Side-chain replacements in a minibinder for a DUF892 family protein

A tyrosine on one helix of the target, a DUF892 family protein from Flavobacterium, marks the edge of the site where a 94-residue minibinder is modelled. All structures and binding effects described here are computed predictions, and none is an experimental measurement.

Target sequence: MKIKTSTLEKTPNQKVPENKIALSLTEVTERFDEELKRRYWAENALLDLLPDLEKSATSYELVMAIKSHAIVTKHQIDRLLHVFDELEWHASGSRYEIMENLMDTARKSLEAKSGFKRDEAIVNSCKRIMQHEIAIYEKLLAYSRILEKDLAADYILKAIREEKTAHMVLSEIELKSIYSA

Starting binder: SLRALARDIAREVLRALRDMPGFSSPYAIFFIIFFVRAHIRDARDEGRLSRSEVRDLFRDVYSMVQRTGDFDLDPDEFDDYIDFFLDSDDDRRR

Backbone model:
Amino acid sequence: MKIKTSTLEKTPNQKVPENKIALSLTEVTERFDEELKRRYWAENALLDLLPDLEKSATSYELVMAIKSHAIVTKHQIDRLLHVFDELEWHASGSRYEIMENLMDTARKSLEAKSGFKRDEAIVNSCKRIMQHEIAIYEKLLAYSRILEKDLAADYILKAIREEKTAHMVLSEIELKSIYSA
Amino acid sequence: SLRALARDIAREVLRALRDMPGFSSPYAIFFIIFFVRAHIRDARDEGRLSRSEVRDLFRDVYSMVQRTGDFDLDPDEFDDYIDFFLDSDDDRRR
């Protein structure tokens, strides 16, 4: 019993050391800023990649899904700009290796000679990109809630749901359109 | 009739939209096109549906889906998708 809760000192200005894994608000803010810049760069880079995937895809349903995702990606970029505005931060991009590698893999799918194999590779690489994006947006959502940024949290949650829908759409195409005539 | 077919397709679309993790106008429009195309493929390939009849079917389904009041579809996105589909379908049939 004797050390489970130290009697809080009544002396002013004494900081109790923290033994928990919680980040300070300053650390959360810095991570939020960096991840937002990475997300902004990544969505713009993806928007540049999607037309190449669209042109190479052969399944009509896959072409239409890529067109839909390009529009969704534009909406996500616009919402990210609003998030920067809410935070009174300068909107800028910061590239990072994980997304570059995922997009390089997607670009390599364009080299498949068979249209069926190319569509399969496009679907697989896009699903990996979307899984990564969901993971990053979940992290951003957590930061926005810690920082009590309600508008940012709403926009980020919307993006998470959009990416999950996109993943579902690609899974349906994979089962119904690409593999059956 | 085309109107009865539109009602059947709209029902399928509404079910898919209800199952979406979150509403998105571009993906809702994708599902409209996906289900319409699935129902008319043979008739279109065999020349039994004209370009204008297909356009009317798409618009009937869109109107029926939008009338639920729960789905805020973007009409400019929809028109662009229909035009792309019809132009691609005409090219493919040549």

Every replacement is made in the binder, and each variant is compared with the parent, the best design up to that point.

Variant 1. The binder's Tyr27, in helix 2, lies against the target's Ser68, His69, Val72, Thr165, Ala166 and Val169, and hydrogen-bonds to His69. What does Tyr27 to Pro do? Result: The replacement is expected to reduce affinity greatly, and no reliable complex emerges. Proline probably fails to fill the space between the target's helices, cannot supply the hydrogen bond, and may distort helix 2.

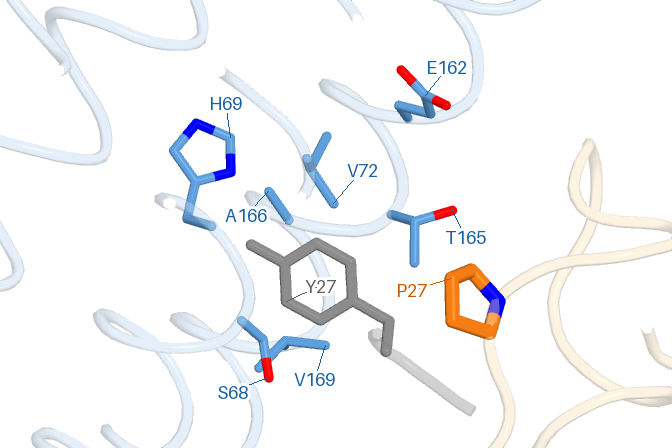
Tyr27 to Pro, laid onto the parent's pose near the target's Ser68, His69, Val72 and Val169, with the old side chain gray, the new one orange and target residues blue. The close-ups each come from a single predicted structure, whose polar contacts are dashed; the text follows the consensus of the predictions, so the two can differ.

Variant 2. In helix 2, Ile33 touches the target's Tyr60 and Phe34 rests on its Glu61. How does Ile33 to Met with Phe34 to Lys fare? Result: The pair is expected to enhance affinity and becomes the parent. Met33 reaches the target's Met64, and Lys34 forms salt bridges with its Glu61 and Glu172, although the binder's Arg37 loses its bridge to Glu61. Lysine plausibly suits this acidic patch better than phenylalanine, but neither replacement is tested alone.

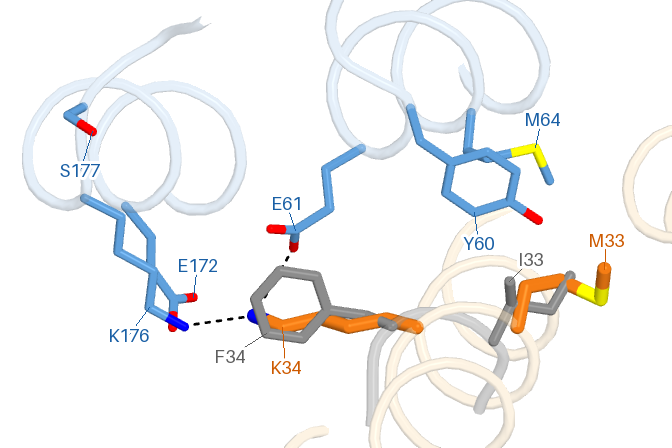
Phe34 to Lys and Ile33 to Met, with the target's Tyr60, Glu61, Met64 and Glu172.

Variant 3. Lys34 pairs with those two glutamates, while Phe84, in helix 4, covers the target's Tyr60, Val63, Met64 and Lys67. What follows from Lys34 to Tyr and Phe84 to Met? Result: A large reduction in affinity is expected, with no trustworthy binding arrangement. Losing the positive charge, the flat ring at 84, or both could be responsible.

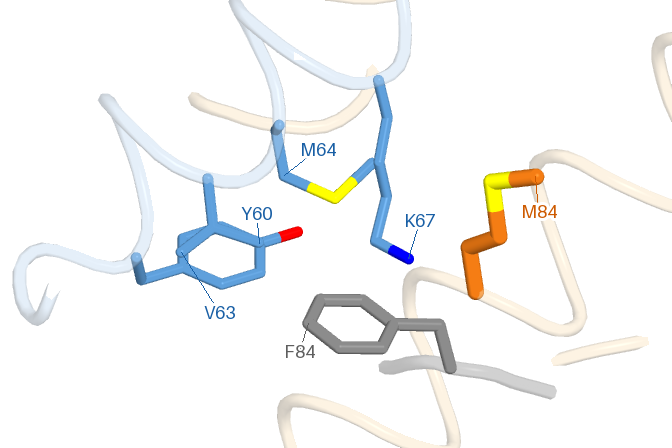
Phe84 to Met, with the target's Tyr60, Val63, Met64 and Lys67.

Variant 4. Phe23, in a loop, only grazes the target's Lys158, and Phe85, in helix 4, leans on its Tyr60. What happens with Phe23 to Gln and Phe85 to Glu? Result: Affinity is expected to stay about the same, and the parent is kept. Gln23 remains peripheral, while Glu85 hydrogen-bonds to Tyr60, perhaps making up for the lost ring contact.

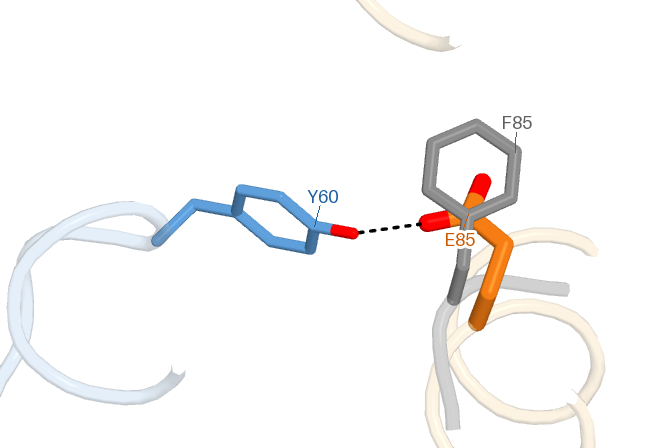
Phe85 to Glu, beside the target's Tyr60.

Variant 5. Pro26, in helix 2, sits against the target's Ser68, Ile71, Val72 and His75, and Lys34 bridges its Glu61 and Glu172. What is the effect of Pro26 to Glu with Lys34 to Arg? Result: These replacements are expected to reduce affinity sharply. Glu26 hydrogen-bonds to His75 but approaches the target's Glu162; Arg34 keeps both bridges but nears the target's Lys176. Either meeting of like charges may be costly, as may losing proline's compact nonpolar ring.

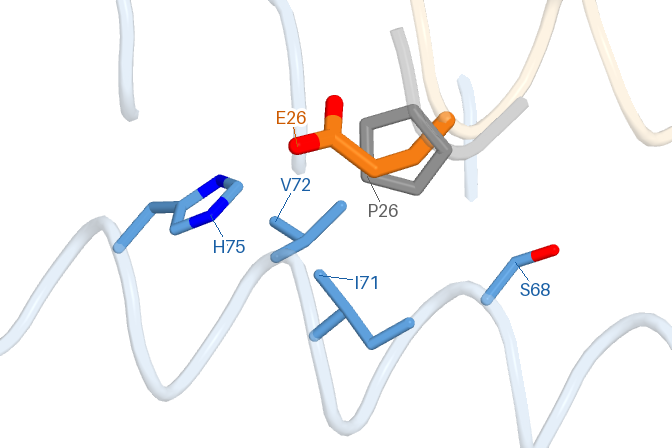
Pro26 to Glu, with the target's Ser68, Ile71, Val72 and His75.

Variant 6. Phe23 brushes the target's Lys158, and Arg37, in helix 2, lies on its Tyr60. How do Phe23 to Gln and Arg37 to Gln compare with the parent? Result: Together they are expected to reduce affinity greatly. Gln37 still touches Tyr60, but the binder's Tyr27 and Phe31 lose contact with the target's His69 and Val169, respectively. Since Gln23 appears tolerated in variant 4, suspicion falls on position 37, where positive charge may complement the acidic surface nearby.

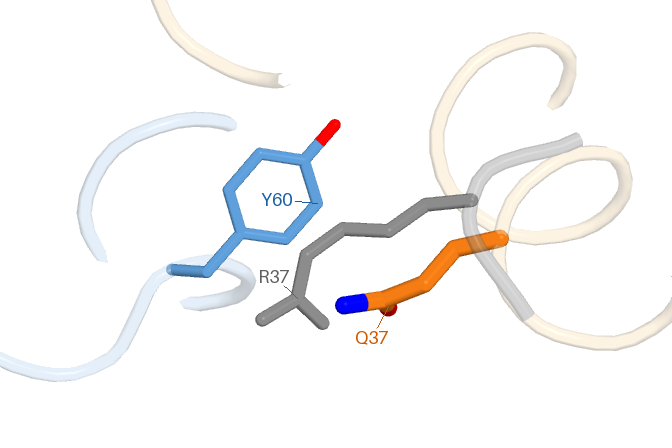
Arg37 to Gln, beside the target's Tyr60.

Variant 7. Glu77, in helix 4, touches the target's Ile71. What comes of Glu77 to Gln? Result: This single replacement is expected to enhance affinity and is carried forward. Gln77 still touches Ile71, and nothing new forms, so the contacts do not explain the gain. A neutral amide may be easier than a charge to place against a hydrophobic side chain.

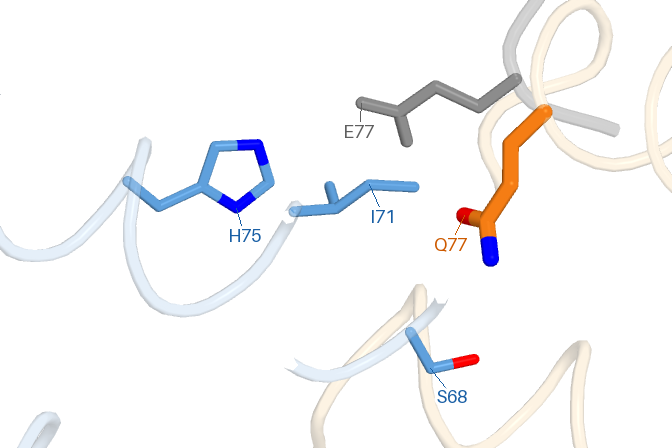
Glu77 to Gln, with the target's Ser68, Ile71 and His75.

Variant 8. Phe31, in helix 2, meets the target's Met168 and Val169, while Arg93, in the tail, has no lasting target contact. What do Phe31 to Tyr and Arg93 to Ile bring? Result: Enhanced affinity is expected, and both pass into the new parent. Tyr31 keeps Val169 and hydrogen-bonds to the target's Glu172, while Ile93 settles on its Tyr60 and Val63. The binder's Arg92 gains hydrogen bonds to the target backbone, though Lys34 loses its bridge to Glu61. The added hydroxyl and the anchored tail may each contribute.

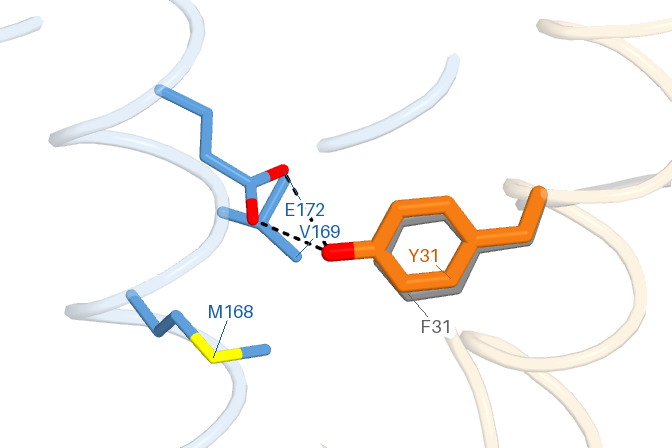
Phe31 to Tyr, with the target's Met168, Val169 and Glu172.

Variant 9. Phe30, in helix 2, nestles among the target's Glu61, Met64, Ala65 and Val169, and Arg92 hydrogen-bonds to the target backbone at Glu54, Lys55 and Ala57. Where do Phe30 to Tyr and Arg92 to Leu lead? Result: Little change in affinity is expected, so the parent stays. Tyr30 keeps the same partners, while Leu92 and Ile93 both let go of the target. The tail's contacts may therefore be worth little, unless Tyr30 offsets their loss.

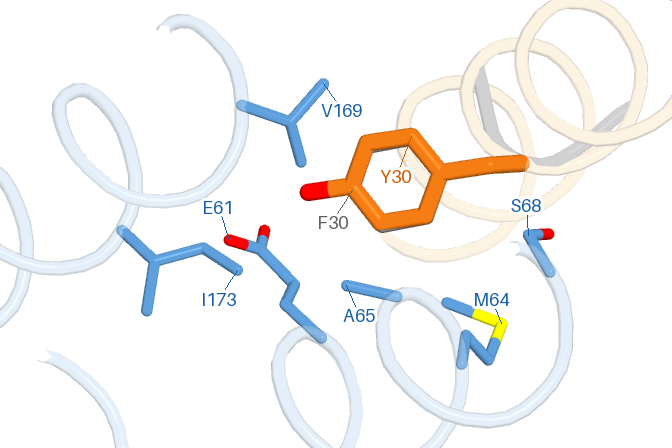
Phe30 to Tyr, with the target's Glu61, Met64, Ala65 and Val169.

Variant 10. Ala28, in helix 2, makes no steady target contact, whereas Phe84 covers the target's Tyr60, Val63, Met64 and Lys67. What about Ala28 to Val with Phe84 to Tyr? Result: The combination is expected to reduce affinity. Val28 stays clear of the target, Tyr84 keeps the same neighbors, and Arg92 loses some of its hold. The contacts leave the cause unclear: the hydroxyl may suit this largely nonpolar patch poorly, or branched valine may unsettle the helix.

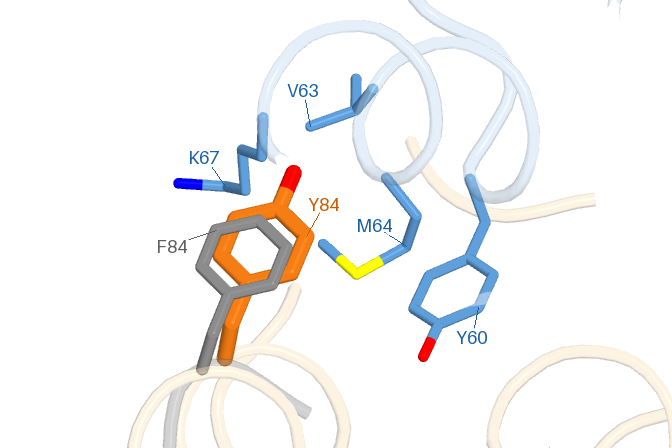
Phe84 to Tyr, with the target's Tyr60, Val63, Met64 and Lys67.

Variant 11. Pro21, in the loop before helix 2, rests on the target's Lys164, Thr165 and Met168. How does Pro21 to Trp fare? Result: Affinity is expected to fall steeply. Trp21 finds no stable target contact, and Tyr31 and Ile93 also lose some packing. Proline probably both shapes the loop and fits a surface that the bulky indole cannot use.

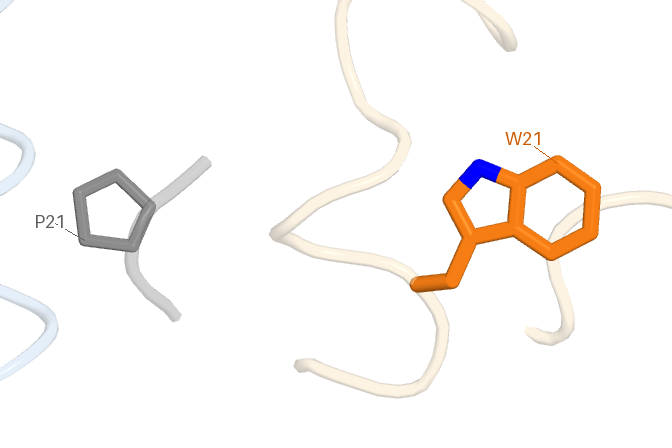
Pro21 to Trp, with the old binder laid onto the new pose and no target residue near enough to be drawn.

Variant 12. Asp19, in helix 1, scarcely reaches the target's Met168, and Phe30 sits among its Glu61, Met64, Ala65 and Val169. What follows from Asp19 to Ile and Phe30 to Tyr? Result: The pair is expected to reduce affinity. Ile19 now lies against Met168 and Tyr30 retains its partners, but the tail loosens. Variant 9 appears to tolerate Tyr30, making Ile19 the likelier cause, perhaps by disturbing the end of helix 1.

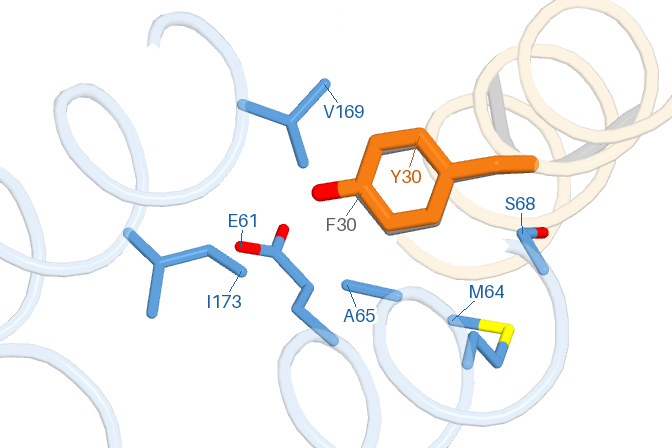
Phe30 to Tyr, with the target's Glu61, Met64, Ala65 and Val169.

Variant 13. Pro21 contacts the target's Lys164, Thr165 and Met168; Tyr81, in helix 4, lies on its Met64 and Lys67 and hydrogen-bonds to Ser68. What do Pro21 to Ile and Tyr81 to His do? Result: They are expected to reduce affinity greatly, and the binder cannot be placed with confidence. Losing proline again is a plausible cause, but histidine may share the blame.

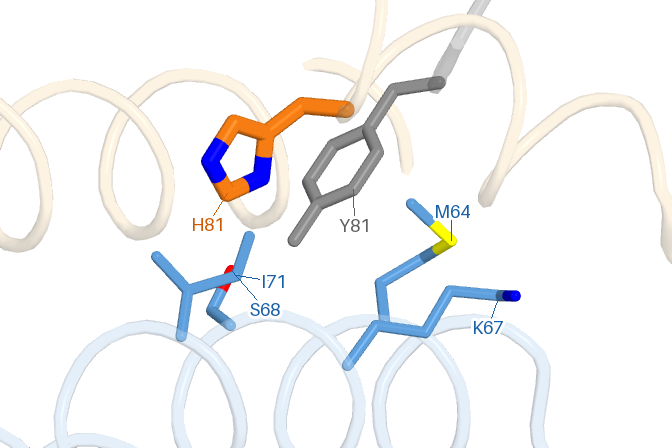
Tyr81 to His, laid onto the parent's pose, with the target's Met64, Lys67, Ser68 and Ile71.

Variant 14. Tyr81 hydrogen-bonds to both the side chain and the backbone of the target's Ser68, and Arg92 holds the target backbone around Lys55. What is the effect of Tyr81 to His with Arg92 to Ser? Result: A reduction in affinity is expected. His81 only skims the target, and Ser92 has no lasting contact. Since Arg92 appears dispensable in variant 9, the likelier cause is histidine being too short to reproduce tyrosine's packing and hydrogen bonds.

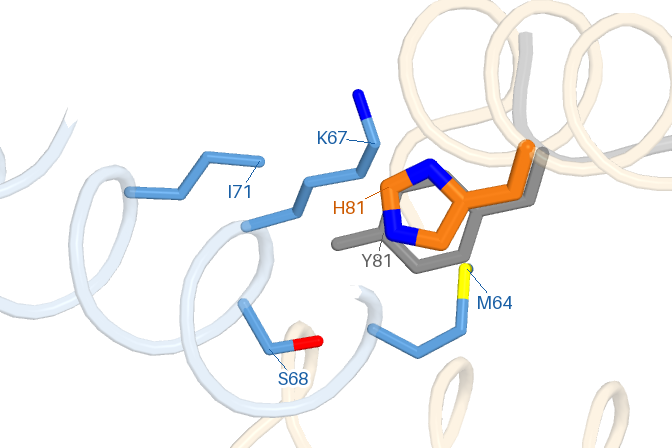
Tyr81 to His, with the target's Met64, Lys67, Ser68 and Ile71.

Variant 15. Phe30 occupies the surface formed by the target's Glu61, Met64, Ala65 and Val169, and Arg37 lies on its Tyr60. How do Phe30 to Met and Arg37 to Tyr fare? Result: Affinity is expected to drop sharply, and no dependable complex is obtained. The lost ring at 30 or the lost charge at 37 could each account for this.

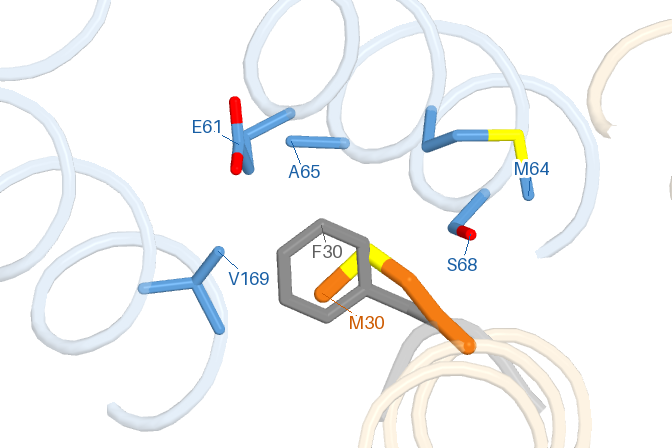
Phe30 to Met, with the target's Glu61, Met64, Ala65 and Val169.

The best design overall is variant 8, which carries Phe31 to Tyr, Ile33 to Met, Phe34 to Lys, Glu77 to Gln and Arg93 to Ile. Its interface is modelled with confidence, and its affinity is expected to be greatly enhanced over the starting binder's.

Final binder: SLRALARDIAREVLRALRDMPGFSSPYAIFYIMKFVRAHIRDARDEGRLSRSEVRDLFRDVYSMVQRTGDFDLDPDQFDDYIDFFLDSDDDRIR

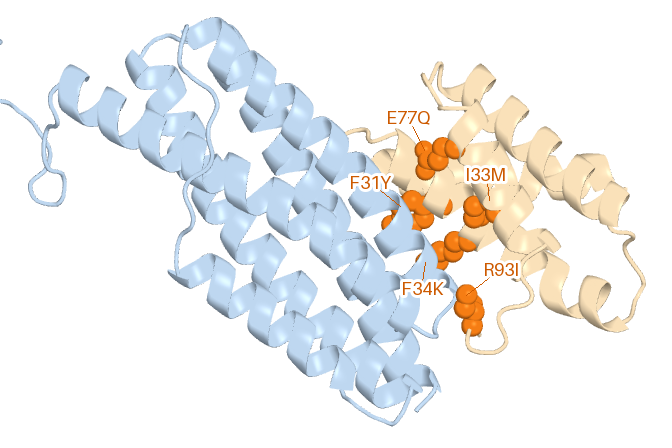
The whole final complex, with the target pale blue, the binder pale orange and the side chains that differ from the start as orange spheres.

The predictions favor an aromatic core on the binder: Tyr27 hydrogen-bonded to the target's His69, Tyr81 to its Ser68, and rings at 30 and 84 against its Met64. Position 30 seems to accept Phe or Tyr, while Phe is the safer choice at 84. Compact prolines are favored at binder positions 21 and 26.

Around that core, the predictions favor Lys34 and Tyr31 facing the target's Glu172, Arg37 beside its Tyr60, and neutral Gln77 against its Ile71. Met33 and Ile93 arrive in successful pairs without separate evidence, and binder positions 23, 85 and 92 appear more forgiving. The models argue against proline at 27, bulk at 21, smaller or nonaromatic residues in the core, removing the positive charge at 34 or 37, and placing like charges near the target's Glu162 or Lys176, though much of this advice rests on paired replacements.